Student: The target is the disulfide bond reductase DsbH from Bacteroidota: MKLLSLFIVFALLPINWEPDFNNAKKTAEKDHKLILLNFSGSDWCGPCIVLRRDYLESPAFTDMANENLVLVNADFPRKKKNMGPPEQIKRNEALAETYNKEGSFPLTLLLDAQGKVLKTWHGKPESSPEQWTAEIKAICESRK

The starting antibody Fv, with heavy (HC) and light (LC) chains each numbered sequentially, is: VH: QITLKESGPTLVKPTQTLTLTCTVSGFSFKRYVYHWIRQPPGKALEWLGVIRFADYVRYNAAFMSRLTITKDNSKNQVVLTMNNMDPVDTATYYCARSKFFGYLLDYWGQGTLVTVSS VL: DIQMTQSPSSLSASVGDRVTITCKASQDIDINIAWYQQKPGKAPKLLIYDADDRHTGVPDRFSGSGYGTDFTFTISSLQPEDIATYFCQQSDYKTWTFGQGTKLEIK

Predicted complex (target, then binder):
Amino acid sequence: MKLLSLFIVFALLPINWEPDFNNAKKTAEKDHKLILLNFSGSDWCGPCIVLRRDYLESPAFTDMANENLVLVNADFPRKKKNMGPPEQIKRNEALAETYNKEGSFPLTLLLDAQGKVLKTWHGKPESSPEQWTAEIKAICESRK
Amino acid sequence: QITLKESGPTLVKPTQTLTLTCTVSGFSFKRYVYHWIRQPPGKALEWLGVIRFADYVRYNAAFMSRLTITKDNSKNQVVLTMNNMDPVDTATYYCARSKFFGYLLDYWGQGTLVTVSS
Amino acid sequence: DIQMTQSPSSLSASVGDRVTITCKASQDIDINIAWYQQKPGKAPKLLIYDADDRHTGVPDRFSGSGYGTDFTFTISSLQPEDIATYFCQQSDYKTWTFGQGTKLEIK
């Protein structure tokens, strides 16, 4: 197998955001991973857009997340064209009733496979993407 | 048909406690967030506070020592309590709703004028 | 708290005129502004949200624009039924604040 083929496979693996939190809990339990739950306003929340672009889509984060996390994004867009299916809207609202009662955006939580909150970040992190990724990874490692 | 309706006393004396009830119909009560806003005669609108899901409340800092907002899901009602009323609190009081995380006050009640005088 | 400074405070125009009202936010609010119409003795009605989106059922003559701190509300061709006071409103999701209002009259 050529070395180029290995890089293509690795580079073509997209970050997989699980739309259903119940499935996320099952996957996290099976694969011995934690859940990162992010609350976003993708078409109105400036800090949410920066968090997604500079942190959640960074190579440091995506490499760590592929190994250690199940990712769940609860998006609350305002534009009709950006609304998801009704069932996804209901799932996102149910998550917010449990985990985002204050209505903060962005809000990022690290959960165990049972949905227990291990760590909460309000707003865009003050640290660099690499430092923030390292913090998350350390929590994941401490629970192995 | 979406309706919000404010009810309660239209006249209170200084120092008394005002209690207003907003009763809603025509939509799923639990799926929305509820605000109280007032408008003194001839003046601008003043936001008083909001009650969200799980009874999470936030108040305008200027009024927060005198305000309590609660809701009753079984009666589709939101209740404003405002202590120690003063003549400067004379205003039309409105309830309004917004979507789950919306900032938009998309439907308002008709309002009720509350006069505070001896 | 974020202040909304609205101008003019009153405006007189003829039917068919283009009417422009402005709001200035004391801080950058991105597009998080709404515009309301309030007729005498009535509750406000939502017209425009997210700076430029019309609420359902709002006639095309009403529009909005702006970003950051400077926002504009426009009636492209004033109609007799547009006599009202118009308010801008912002929220940082912790507090809600309104402009002082612009009273619109027909000449």

All structures and outcomes here are a model's predictions, untested by experiment.

What do HC F101→Y and LC D30→Y do?

Tutor: This mutant is more likely to bind, by the model, so both mutations carry forward. HC Y101 keeps target F76 and F105, trades A96 and G103 for W44 and R78, and makes a backbone hydrogen bond to R78. LC D30 only grazes the target, whereas Y30 rests against its W44 and I49. Either mutation could be responsible.

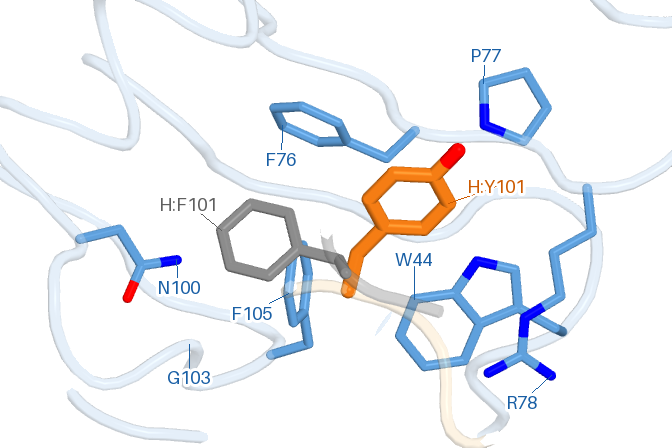
HC F101→Y near target W44, F76, R78 and F105, with the old side chain gray, the new one orange and target residues blue. Each close-up shows one of several predicted models, with close polar atoms joined by dashes; only those that persist from model to model count as bonds in the text.

Student: What about LC N32→Y?

Tutor: The model makes binding far less likely. In CDR-L1, N32 hydrogen-bonds to target R78 and the W44 backbone. The mutant cannot be placed reliably, so crowding by the ring is only a guess.

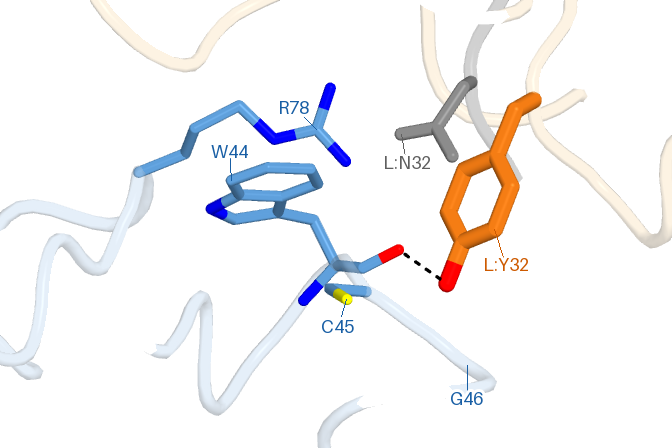
LC N32→Y beside target W44 and R78.

Student: And LC N32→L with LC D52→N?

Tutor: Binding is predicted to be less likely. LC L32 leans on target W44, but its side chain cannot make asparagine's hydrogen bonds. LC position 52 also loses a faint contact with target K79.

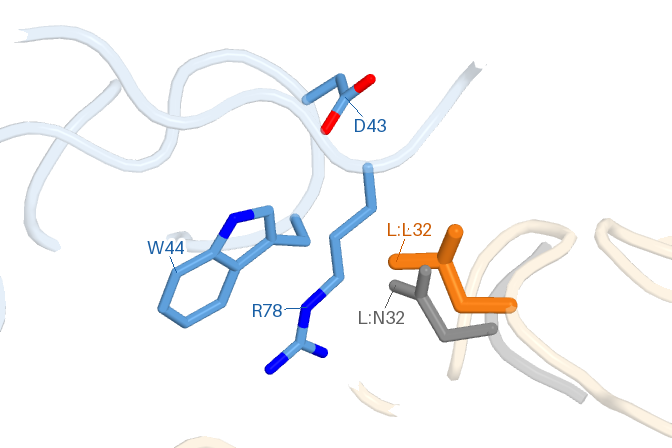
LC N32→L near target W44 and R78, with the old binder laid onto the new pose.

Student: How does HC G102→E fare?

Tutor: It is more likely to bind, by the model, and joins the best design so far. This CDR-H3 position goes from brushing target R78 to making a backbone hydrogen bond with it. No salt bridge appears; perhaps replacing flexible glycine steadies the loop.

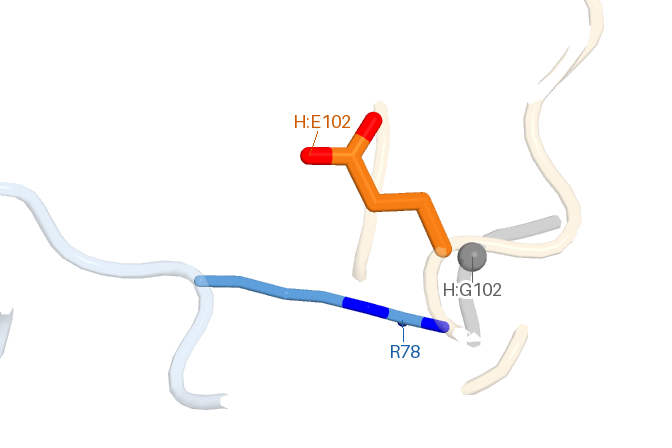
HC G102→E beside target R78.

Student: What happens with HC R52→L and HC A54→Q?

Tutor: The model finds binding more likely, and both CDR-H2 mutations stay. HC L52 gives up arginine's hydrogen bond to the target E102 backbone. HC Q54 retains contact with target K101 and reaches the backbone of helical E97 and T98. Those new hydrogen bonds may outweigh the loss, though neither mutation is tried alone.

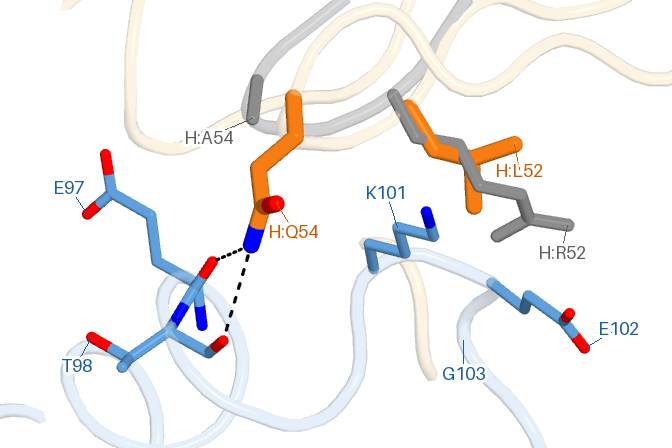
HC R52→L and A54→Q near target E97, T98, K101 and E102.

Student: And HC F53→R?

Tutor: This mutant is far less likely to bind, by the model. HC F53 lies across target A96, E97 and K101, while arginine engages only E97. Its new salt bridge apparently cannot replace the ring's broad packing, and HC K99 loses its own salt bridge to target E93.

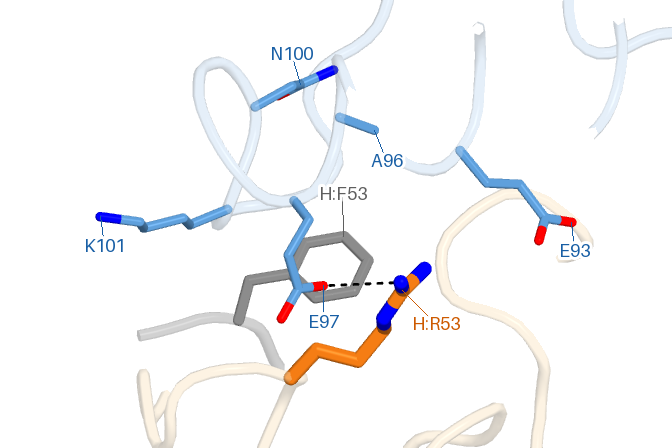
HC F53→R near target A96, E97 and K101.

Student: What does HC F100→V do?

Tutor: It lowers the predicted likelihood of binding. The CDR-H3 phenylalanine nestles against target F76, A96 and F105, whereas valine meets only G103. It seems too small to cover that hydrophobic patch.

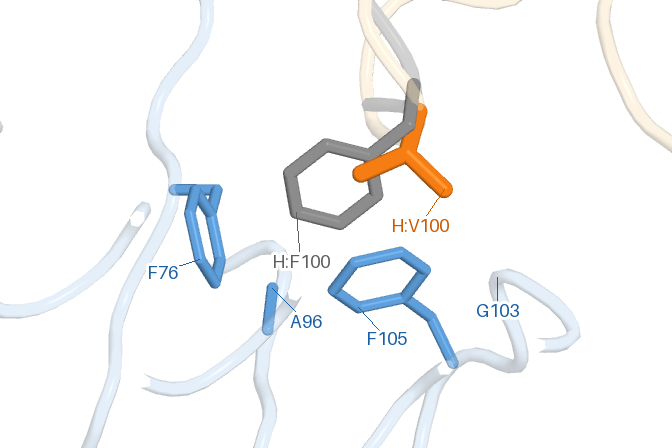
HC F100→V near target F76, A96, G103 and F105.

Student: How about HC Y101→E with HC Y103→W?

Tutor: Binding becomes far less likely in the model. HC E101 keeps target F105 but loses F76 and the backbone hydrogen bond to R78. HC W103 keeps target W44 and adds R78. Putting a charge against aromatic residues is a plausible cost, but the two effects cannot be separated.

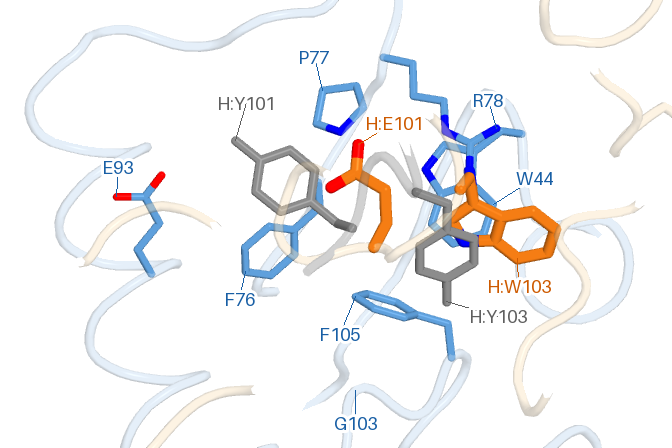
HC Y101→E and Y103→W near target W44, F76, R78 and F105.

Student: And HC Y101→F with HC Y103→F?

Tutor: The pair is less likely to bind, by the model. HC F101 preserves tyrosine's contacts and adds packing against target R78, while HC position 103 loosens from target W44. At least one hydroxyl seems useful, although no lost hydrogen bond explains why.

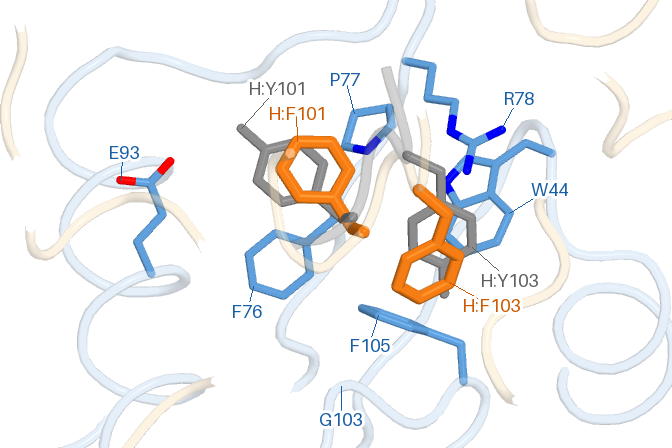
HC Y101→F and Y103→F near target W44, F76, R78 and F105.

Student: What about LC S91→E and LC K94→H?

Tutor: The model rates this mutant less likely to bind. Two CDR-L3 hydrogen bonds disappear: from the LC S91 backbone to target R78, and from LC K94 to the target E102 backbone. The glutamate finds no lasting partner, and the histidine only skims target S104.

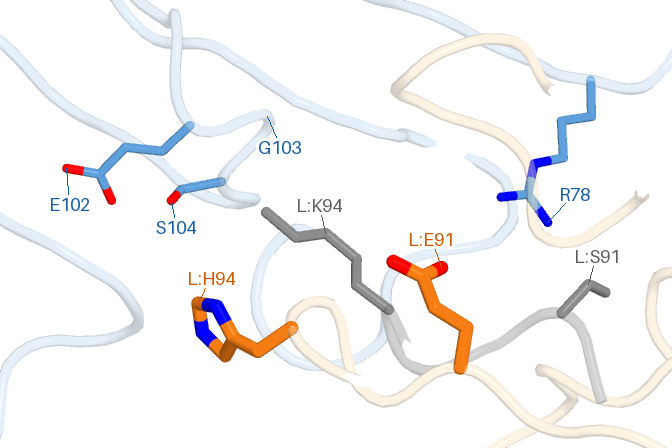
LC S91→E and K94→H near target R78, E102 and S104.

Student: What comes of HC F53→R with LC N32→Q?

Tutor: Predicted binding is far less likely. HC R53 touches target E97 but loses A96 and K101. LC Q32 rests on target W44 without either of asparagine's hydrogen bonds, suggesting that the extra carbon misplaces the amide.

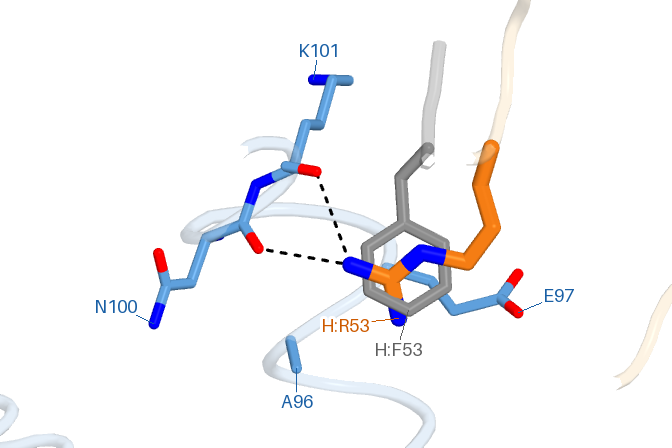
HC F53→R near target A96, E97 and K101.

Student: And HC L52→F with HC F53→R?

Tutor: By the model, this is far less likely to bind than the best design so far. HC F52 sits more firmly against target E102 than leucine does, but HC R53 hardly reaches the helix that F53 covers. Neighboring HC Q54 also loses both hydrogen bonds to the target backbone.

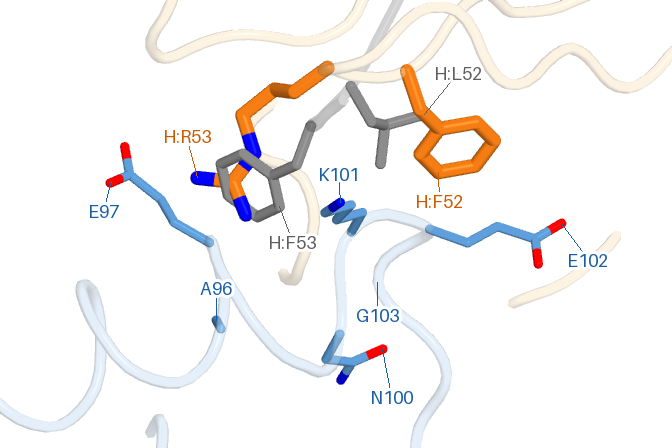
HC L52→F and F53→R near target A96, E97, K101 and E102.

Student: What does HC L52→G do?

Tutor: It leaves the design far less likely to bind, by the model. HC L52 only brushes target K101, E102 and G103, so losing those contacts explains little. Glycine may loosen the loop and shift the pose, since distant LC contacts with target R78 and K79 also vanish.

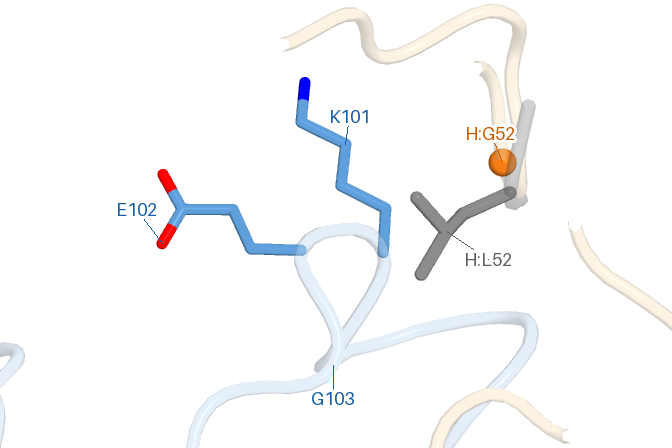
HC L52→G near target K101, E102 and G103.

Student: How about LC N32→D?

Tutor: Binding is more likely, the model predicts, so this becomes the best design so far. LC D32 exchanges the hydrogen bonds to target W44 and R78 for a salt bridge with R78. Aspartate probably suits the site because it keeps asparagine's size while adding a complementary charge.

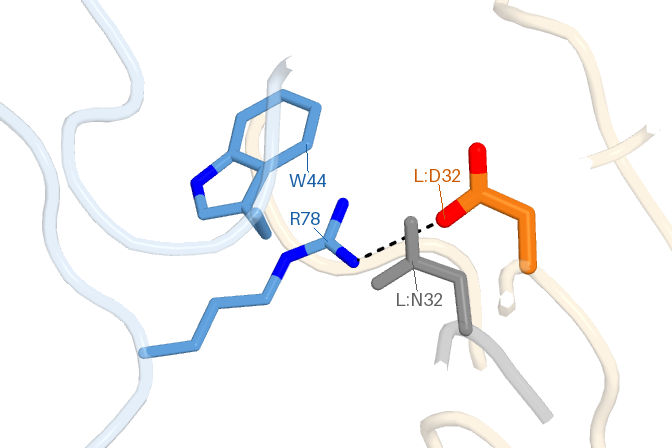
LC N32→D beside target W44 and R78.

Student: And HC F53→R with LC D32→L?

Tutor: The modelled chance of binding falls sharply. HC R53 forms a salt bridge with target E97 but gives up A96 and K101. LC L32 contacts target W44 at the cost of the R78 salt bridge. Both losses may contribute.

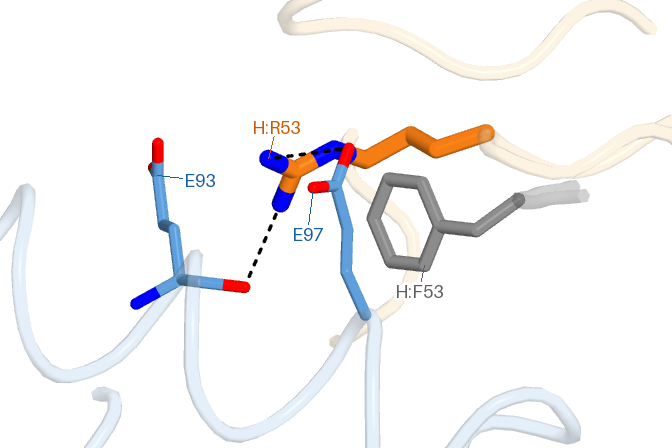
HC F53→R near target E93 and E97, with the old binder laid onto the new pose.

Student: Which design is best overall?

Tutor: The one carrying HC R52→L, A54→Q, F101→Y and G102→E, with LC D30→Y and N32→D. By the model, it is far more likely to bind than the starting design: VH: QITLKESGPTLVKPTQTLTLTCTVSGFSFKRYVYHWIRQPPGKALEWLGVILFQDYVRYNAAFMSRLTITKDNSKNQVVLTMNNMDPVDTATYYCARSKFYEYLLDYWGQGTLVTVSS VL: DIQMTQSPSSLSASVGDRVTITCKASQDIYIDIAWYQQKPGKAPKLLIYDADDRHTGVPDRFSGSGYGTDFTFTISSLQPEDIATYFCQQSDYKTWTFGQGTKLEIK

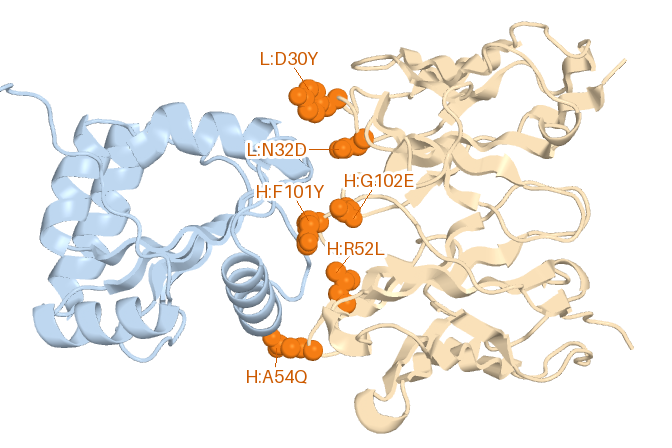
The final complex, with the target pale blue, the binder pale orange and side chains that differ from the start as orange spheres.

Student: So what does this target want from a binder?

Tutor: The predictions favor aromatic rings on its nonpolar surfaces: HC F53 across target A96, E97 and K101, HC F100 and Y101 against target F76 and F105, and HC Y103 and LC Y30 on target W44. Single mutations support HC F53 and F100 most directly.

Around those rings, they favor complementary polar groups. LC D32 and D50 pair with target R78, and LC D53 with target K79. HC R31 and K99 pair with target E93, and HC R58 with target E102, while HC Q54 hydrogen-bonds to the target's helix backbone.

They disfavor arginine at HC 53, even when it gains a salt bridge, as well as valine at HC 100, glycine at HC 52, and larger uncharged side chains in place of the short acid at LC 32.